Side-chain replacements in a minibinder for a phage minor capsid protein

The target is a phage minor capsid protein from Paenibacillaceae.

Target sequence: MTRNVKRRVRNAVRKVTAESMRANMAKGVNGRRTINRDILARLRKTLGDSLNTGIIDAAGRRWKPEVYVDMITRTKMMFAHMEGTINEAVAREVYYGRISRHGAKDACRLWEGRIVKLTPDAPGDYPYLEDLRGRRDIFHPRCRHLVSPVRTPE

Starting minibinder: DLEEIKEEFKKFKNPWITDIRLKIKGTTLEIFFKLYGDKYSLIYDVKKGRIVGFSGEEPLDEFDRNFIIIEFDDLLDFYQDDLKEALQ

In silico complex, binder last:
Amino acid sequence: MTRNVKRRVRNAVRKVTAESMRANMAKGVNGRRTINRDILARLRKTLGDSLNTGIIDAAGRRWKPEVYVDMITRTKMMFAHMEGTINEAVAREVYYGRISRHGAKDACRLWEGRIVKLTPDAPGDYPYLEDLRGRRDIFHPRCRHLVSPVRTPE
Amino acid sequence: DLEEIKEEFKKFKNPWITDIRLKIKGTTLEIFFKLYGDKYSLIYDVKKGRIVGFSGEEPLDEFDRNFIIIEFDDLLDFYQDDLKEALQ
């Protein structure tokens, strides 16, 4: 059935995305553009020419494959990068980070350059990074901000 | 069964989408949730395997609508057959 085929395409996209992210991040490849390109290459091998007609979502809307893949990877990559940064920093006994600067014009600009705690027990009156998940004003699905480890909070 | 599926939807962990609750009417599934604390709902036609309605307290821009659809696609695709069987 046509609906069953569309669902199977979406499942293949999710499976290939997970496989590509795992494989590339294990090799130290963490750029989303590069990983998206690899995902699309793998999908072309798996789905062939049927990928060229686009991906149909559950609302019946047609997507360019590159756009659909990017919607899936943008939040997954953001959290994977954040978790990796925290784990690496804590392993080196670094318990603080700084939110990157991009010259944001929205509410995110109020967070740029601020110090956060990477662990809840780190000394000082700084926001704990894990508590910033789910916010509209930082680390939202469109957010490009990153956290860089900082050994001293100043 | 239906109660197990409802519990699995509640366990769906997404930091921006919260308070997921399901209401079943015949062969349609109404999914209530919050996005950044604002209330929304989706209507899913189980037989067609398709989202057929979307409503909410506040307007959504195209990105947020797309984000919601894609995040729910995974759960809906996984449970569609179970839902069809349970709602026969």
């Amino acid at each position: 059935m046509t609906r069953n085929v569309k669902r199977r395409v979406r499942n293949a996209v999710r499976k290939v995305t997970a496989e590509s992210m795992r494989a590339n991040m294990a090799k130290g490849v963490n750029g989303r553009r590069t990983i998206n390109r690899d995902i699309l290459a793998r999908l072309r091998k798996t789905l062939g020419d049927s990928l060229n007609t686009g991906i149909i979502d559950a609302a019946g809307r047609r997507w360019k494959p590159e756009v659909y893949v990017d919607m899936i990877t943008r939040t997954k990559m953001m959290f994977a990068h954040m978790e990796g940064t925290i784990n690496e920093a804590v392993a080196r006994e670094v318990y603080y980070g700084r939110i990157s600067r991009h010259g944001a014009k929205d509410a995110c600009r109020l967070w740029e350059g601020r110090i956060v705690k990477l662990t809840p027990d780190a000394p000082g009156d700084y926001p704990y990074l894990e508590d910033l998940r789910g916010r509209r004003d930082i680390f939202h699905p469109r957010c490009r901000h990153l956290v860089s480890p900082v050994r001293t909070p100043e | 069964d239906l109660e197990e599926i409802k519990e699995e939807f509640k366990k769906f962990k997404n930091p921006w989408i919260t308070d997921i609750r399901l209401k079943i009417k015949g062969t349609t599934l109404e999914i209530f949730f919050k996005l950044y604390g604002d209330k929304y709902s989706l209507i899913y036609d189980v037989k067609k395997g398709r989202i057929v309605g979307f409503s909410g307290e506040e307007p959504l821009d195209e990105f947020d609508r797309n984000f919601i659809i894609i995040e729910f696609d995974d759960l809906l695709d996984f449970y569609q057959d179970d839902l069809k069987e349970a709602l026969q």

All structures and binding outcomes described here come from computation rather than experiment.

The first mutant is Glu62Lys, and the prediction amounts to a neutral change. In the binder's second helix, Glu62 forms a salt bridge with target Arg61, whereas lysine finds no steady partner. That ion pair apparently contributes little, as is common when water competes for both charges. The starting design remains the reference, the best design so far, on which each mutant is built and against which it is judged.

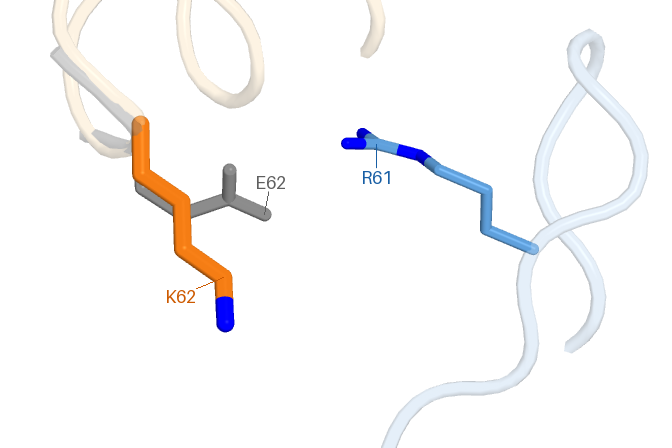
Glu62Lys beside target Arg61, with the old side chain in gray, the new one in orange and target residues in blue. Only one of the repeated predictions is pictured each time, with dashes for its possible hydrogen bonds; the text goes by what most predictions agree on, which may be fewer bonds.

For Phe63Ser+Ile69Phe, the predicted binding outlook is strongly negative. Both positions lie in the second helix. Phe63 rests against the target's Met71, Arg74, Pro141 and Arg142, while serine only grazes Arg142. At position 69, phenylalanine keeps isoleucine's contact with target Ala59 but trades Asp57 for Arg61. Losing the broad aromatic surface at 63 is a plausible cause, although the pairing prevents a firm assignment.

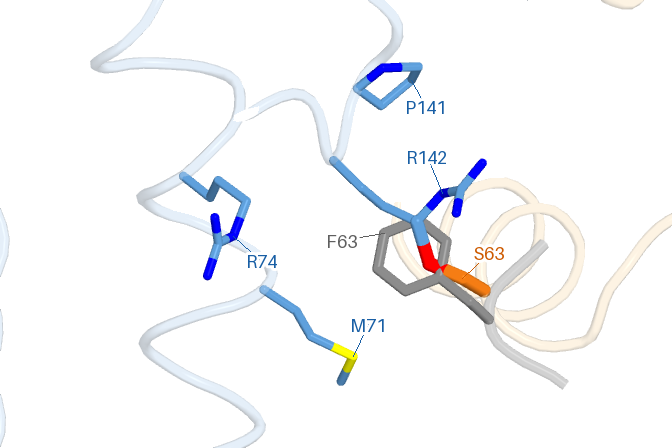
Phe63Ser with target Met71, Arg74, Pro141 and Arg142.

On Arg50Asp+Asp81Tyr, the computed verdict is an impaired binder. Arg50, in the binder's fourth strand, lies against target Ala59 and near the like charge of Lys6. Aspartate turns that repulsion into a salt bridge but gives up the packing. In the second helix, Tyr81 loses the salt bridge that Asp81 makes with target Arg7. The new ion pair seems insufficient to repay these losses.

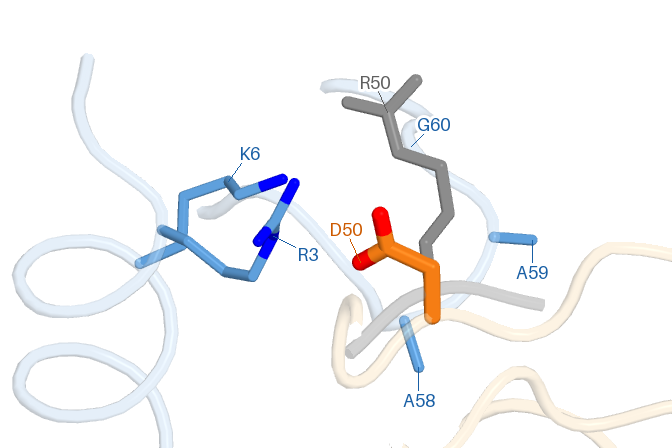
Arg50Asp with target Arg3, Lys6, Ala58, Ala59 and Gly60.

With Leu35Ile+Gly49Leu, predicted affinity falls far below that of the reference. Position 35, in the second strand, loses a marginal contact with target Arg136. Leu49, in the fourth strand, packs against target Arg3, which glycine only brushes, and elsewhere binder Trp16 loses contact with target Phe79. These modest shifts do not explain so large a decline.

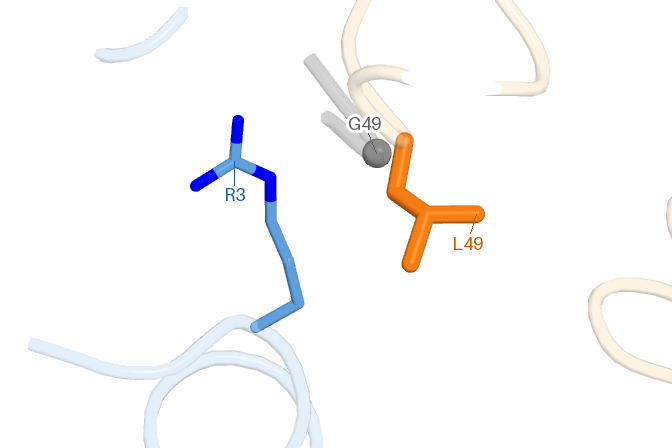
Gly49Leu beside target Arg3.

The modelled effect of Pro15Glu+Glu71Lys on binding is highly unfavorable. In the reference, Pro15 sits in a loop against target Phe79 and Arg133, and Glu71 of the second helix scarcely reaches target Thr75. The mutant yields no reliable binding arrangement, so its contacts cannot be read. Losing proline's rigid, nonpolar ring may matter, as may adding positive charge near an arginine-rich surface.

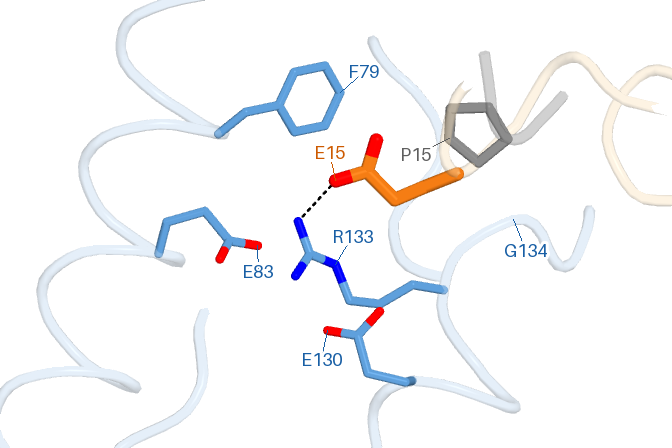
Pro15Glu with target Phe79, Glu83, Glu130, Arg133 and Gly134.

Arg65Gln+Asp73Ile, both in the second helix, is in sum a predicted setback. Position 65 only skims target Arg61 with either side chain. Asp73 packs against target Ala58 and hydrogen-bonds to its backbone, whereas isoleucine cannot form that bond and retains little contact. Binder Phe63 also loses target Arg74. A nonpolar branch may be poorly suited to a site beside a polar backbone group.

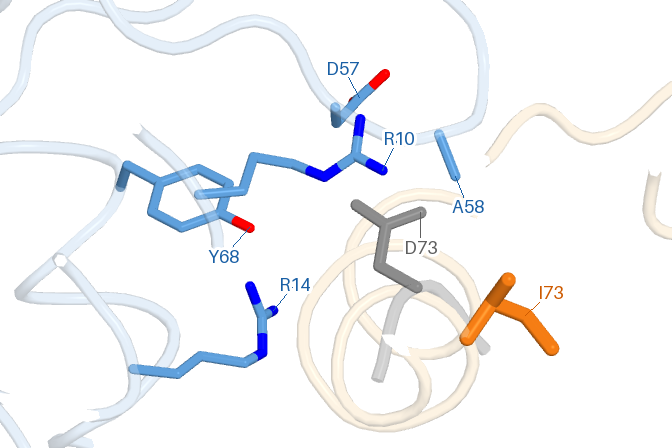
Asp73Ile with target Arg10, Arg14, Asp57, Ala58 and Tyr68.

The binding outlook for Ile51Val+Asp73Gly is computed to be neutral. In the fourth strand, valine preserves isoleucine's backbone hydrogen bond to target Ala58 and its packing on Ala58 and Ala59. Gly73 gives up aspartate's hydrogen bond, while binder Ile69 gains contact with target Ala58. The bond at 73 thus appears dispensable here, so its loss alone is unlikely to explain the preceding mutant. The reference is unchanged.

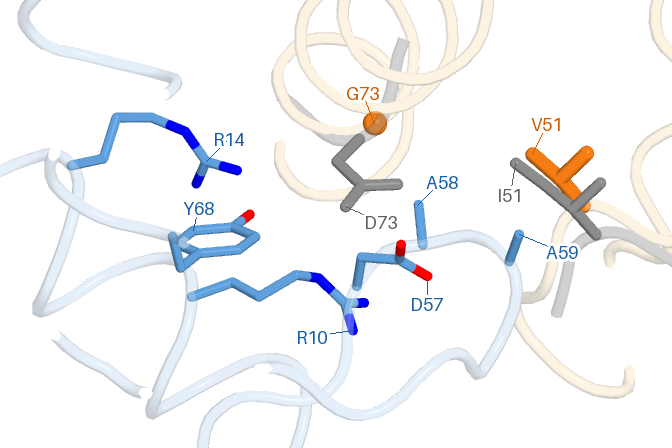
Ile51Val+Asp73Gly with target Arg10, Arg14, Asp57, Ala58, Ala59 and Tyr68.

Lys48Asp+Asp73Trp is judged by the prediction to be a severely impaired binder. In the reference, the loop residue Lys48 hydrogen-bonds to target Arg3 through the backbone, and Asp73 fits against target Ala58. The mutant has no dependable placement on the target. Tryptophan may be too bulky for position 73, but an effect of the charge reversal at 48 cannot be excluded.

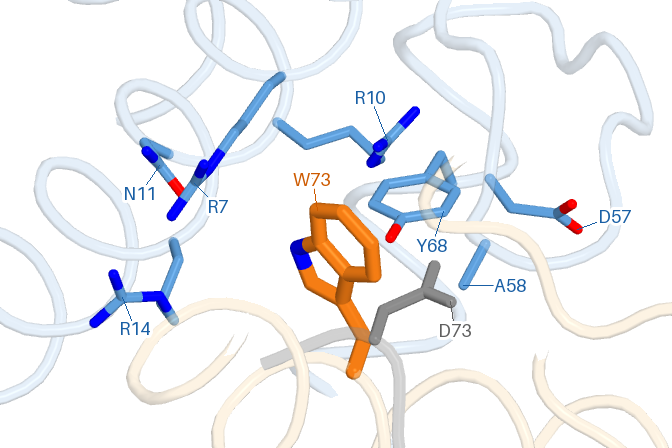
Asp73Trp with target Arg7, Arg10, Asn11, Arg14, Asp57, Ala58 and Tyr68.

For Asp73Thr+Asp74Glu, computed affinity improves over the reference. Threonine keeps the hydrogen bond to the backbone of target Ala58 and extends its packing to Arg10 and Asp57. Next along the helix, Asp74 pairs with target Arg14, whereas the longer glutamate bridges to Lys76. A compact polar group and a longer acid seem to suit these neighboring sites, though their shares cannot be separated. This mutant becomes the reference.

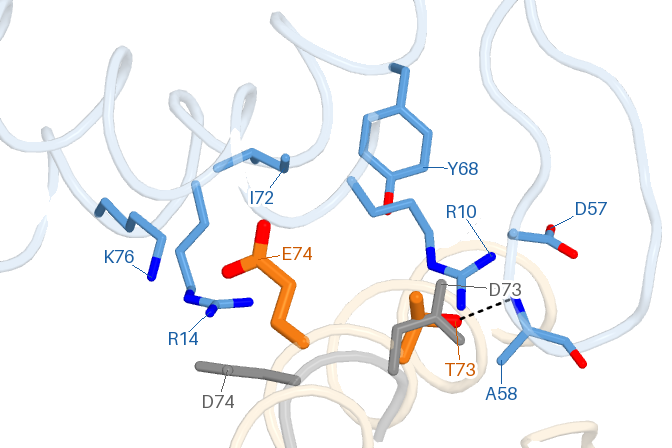
Asp73Thr+Asp74Glu with target Arg10, Arg14, Asp57, Ala58, Tyr68, Ile72 and Lys76.

Phe67Ser+Asp81Tyr has a strongly unfavorable predicted effect on binding. Phe67, in the second helix, covers target Thr75 and Pro141, while serine makes only glancing contact with Met71 and Thr75. Tyr81 exchanges the salt bridge to target Arg7 for packing against it and a hydrogen bond to Asn4. The lost aromatic cover is a likely contributor, but Asp81Tyr has also appeared in an earlier decline.

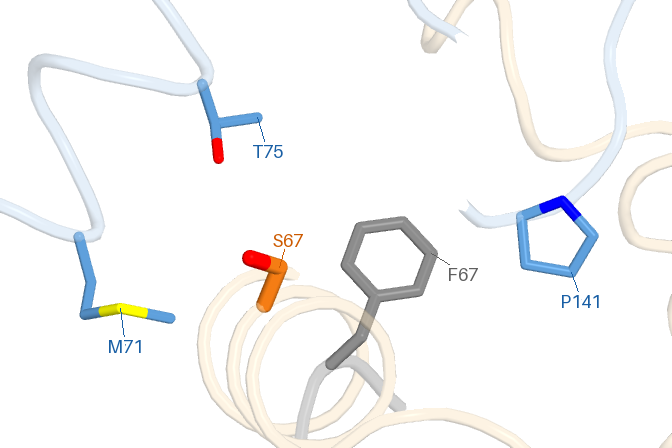
Phe67Ser with target Met71, Thr75 and Pro141.

Arg50Lys+Ile51Val comes out overall as a modelled setback. Arg50 now makes only slight contact with target Ala58, and lysine lightly touches Ala58, Ala59 and Gly60. Valine again preserves the backbone bond and packing of Ile51. The contacts offer no clear reason why these conservative replacements in the fourth strand fare worse.

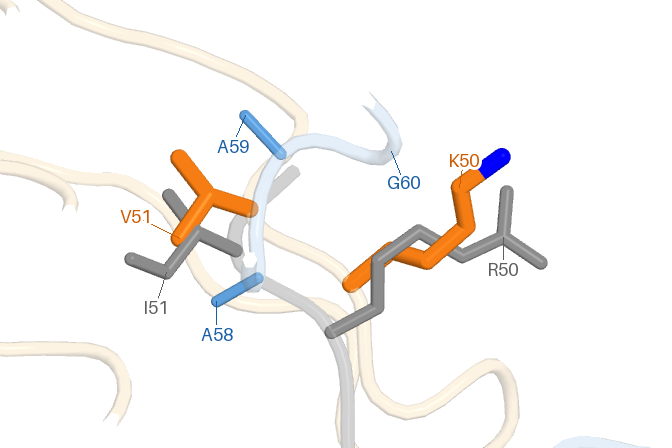
Arg50Lys+Ile51Val with target Ala58, Ala59 and Gly60.

For Tyr36Trp+Lys48Val, the predicted outlook is decidedly negative. Tyr36, in a binder loop, lies against target Arg135 and Arg136, and tryptophan adds Gly134 and Pro141. Lys48 has no steady partner in this reference, and valine just reaches target Arg3. Wider contact therefore does not ensure a better prediction. Strain in either loop is conceivable, but the contacts leave the decline unexplained.

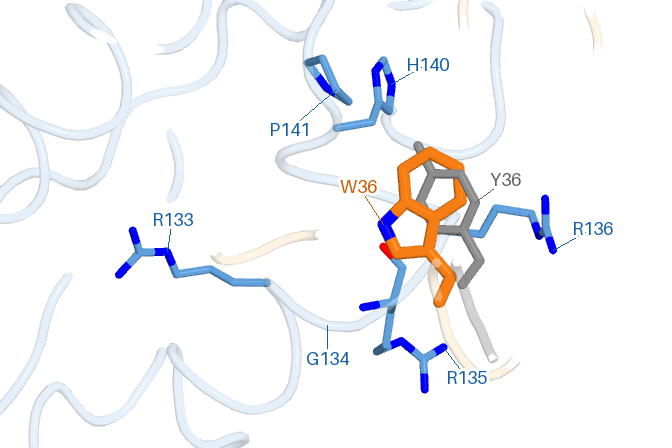
Tyr36Trp with target Arg133, Gly134, Arg135, Arg136, His140 and Pro141.

The computed verdict on Arg50Glu+Phe67Lys is a badly impaired binder. No trustworthy complex emerges. Arg50 has little contact to lose, whereas Phe67 packs on target Thr75 and Pro141. Lysine would bring a charge to that largely nonpolar patch. Together with the serine mutant, this suggests that position 67 needs a hydrophobic side chain, although neither replacement is tested alone.

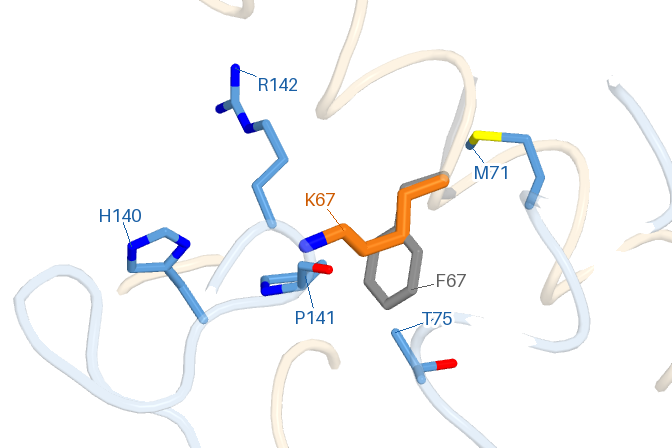
Phe67Lys, laid onto the reference's pose, with target Met71, Thr75, His140, Pro141 and Arg142.

With Glu74Lys+Asp77Tyr, expected affinity declines steeply from the reference. Glu74 pairs with target Lys76, and Asp77, a helical turn away, pairs with Arg10 while packing on Arg7 and bonding to it through the backbone. The mutant cannot be placed with confidence. Removing both acids and adding a lysine probably spoils the charge match with this basic surface.

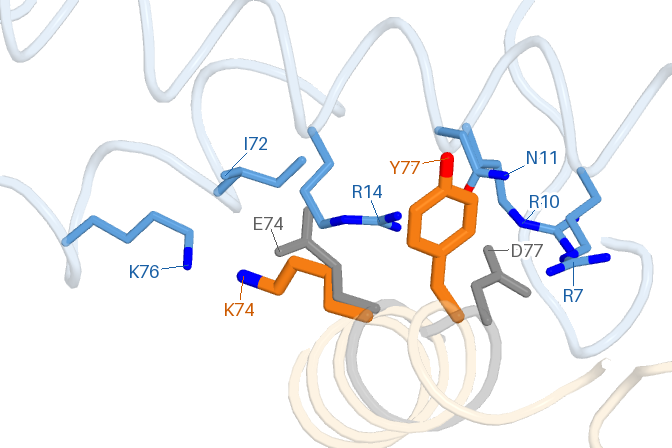
Glu74Lys+Asp77Tyr, laid onto the reference's pose, with target Arg7, Arg10, Asn11, Arg14, Ile72 and Lys76.

The predicted effect of Trp16Glu+Asp77Thr is very unfavorable. From its loop, Trp16 contacts the target's Thr75, Met78, Phe79, Gly134, Phe139, His140 and Pro141, and hydrogen-bonds to the backbone of Phe139. Glutamate could hardly fill that space, and threonine cannot reproduce the salt bridge from Asp77 to target Arg10. No credible bound arrangement is found, and either loss could be responsible.

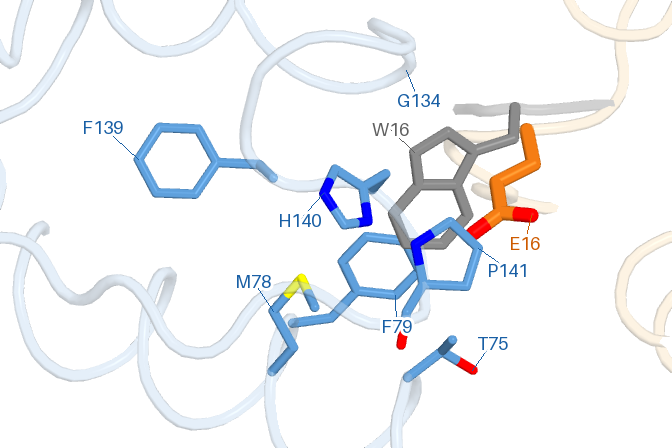
Trp16Glu, laid onto the reference's pose, with target Thr75, Met78, Phe79, Gly134, Phe139, His140 and Pro141.

Phe63Trp is, in summary, a predicted improvement. Tryptophan meets the same target residues as phenylalanine: Met71, Arg74, Pro141 and Arg142. Nearby, binder Asp64 gains a salt bridge to target Arg136, and binder Tyr36 reaches Pro141, although both contacts also appear in the poorly faring Phe63Ser mutant. The likelier explanation is that the larger ring covers the site more fully. This single replacement joins the reference.

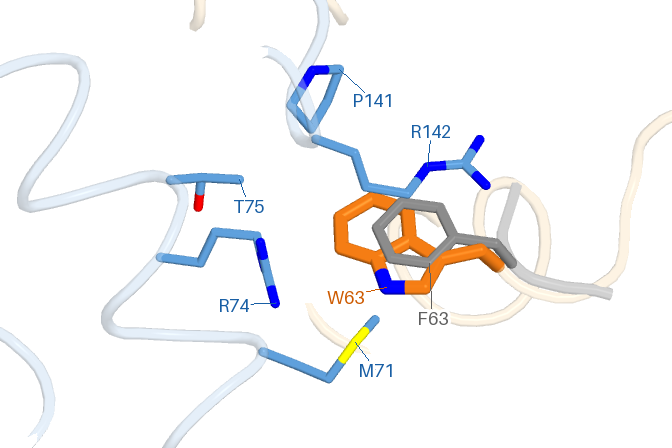
Phe63Trp with target Met71, Arg74, Thr75, Pro141 and Arg142.

Thr73Glu has a neutral binding outlook in the model. Glutamate keeps threonine's packing and its bond to the backbone of target Ala58, and adds salt bridges to Arg10 and Arg14 and a hydrogen bond to Tyr68. It also approaches the like charge of target Asp57. That repulsion and the cost of shedding water may cancel the gains. Threonine stays in the reference.

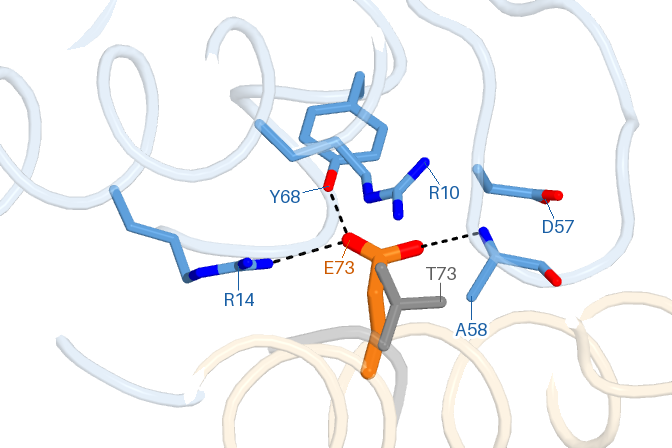
Thr73Glu with target Arg10, Arg14, Asp57, Ala58 and Tyr68.

For Gly49Glu+Gln80His, the computed verdict is an improved binder. Where glycine only grazes target Ala58, Glu49 packs on Arg3 and forms a salt bridge with Arg7. In the second helix, His80 keeps glutamine's hydrogen bond to Arg7 and adds packing, while binder Asp81 loses its bridge to that arginine. Leucine at 49 also reaches Arg3 but belongs to a much poorer mutant, which suggests that charge matters here, though neither replacement is isolated. Both are carried forward.

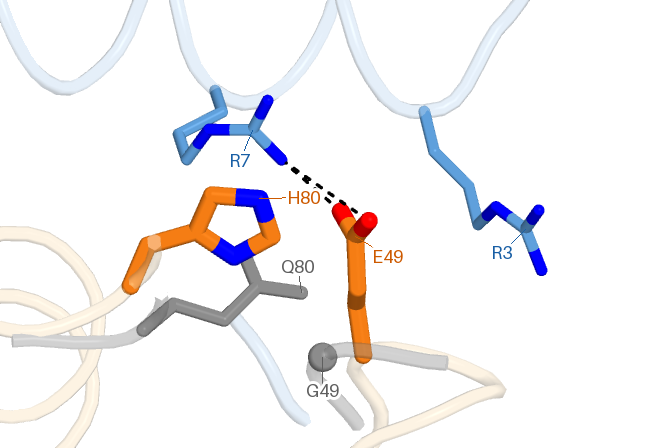
Gly49Glu+Gln80His with target Arg3 and Arg7.

The best design overall combines Gly49Glu, Phe63Trp, Asp73Thr, Asp74Glu and Gln80His. It is predicted to bind far better than the starting design, and its interface is modelled with confidence.

Final minibinder: DLEEIKEEFKKFKNPWITDIRLKIKGTTLEIFFKLYGDKYSLIYDVKKERIVGFSGEEPLDEWDRNFIIIEFTELLDFYHDDLKEALQ

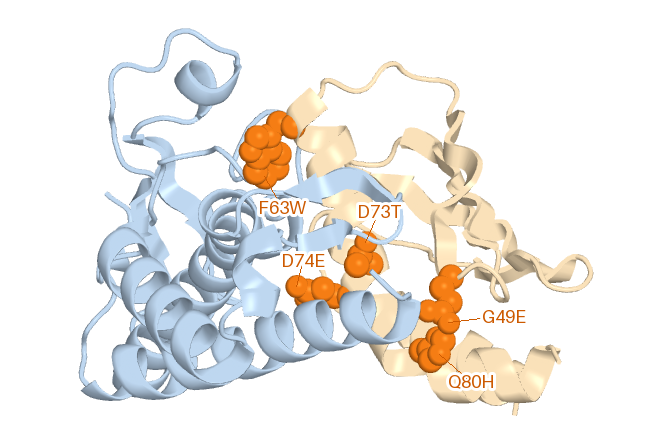
The final complex, with the target in pale blue, the binder in pale orange and the side chains that differ from the start as orange spheres.

Against this target, the predictions favor aromatic side chains gathered around its Pro141: binder Trp16, Phe67 and Trp63, with Pro15 and Tyr36 alongside. The preference for tryptophan over phenylalanine at 63 is the firmest gain, since it is tested alone. Along the target's strand, binder Ile51 supplies a backbone hydrogen bond to Ala58, and the compact, polar Thr73 bonds to the same residue. Glutamate serves about equally at 73, and glycine appears tolerated.

The predictions also favor acids facing the target's basic residues, with binder Glu49 at Arg7, Glu74 at Lys76 and Asp77 at Arg10, and with His80 lying against Arg7. Salt bridges differ in worth, since losing the one at 62 or adding them at 73 changes little. The replacements to avoid, judged mostly from paired changes, are small or charged residues in place of the rings at 15, 16, 63 and 67, bulky nonpolar groups at 49 and 73, tryptophan at 36, and removal of the acids at 74 and 77.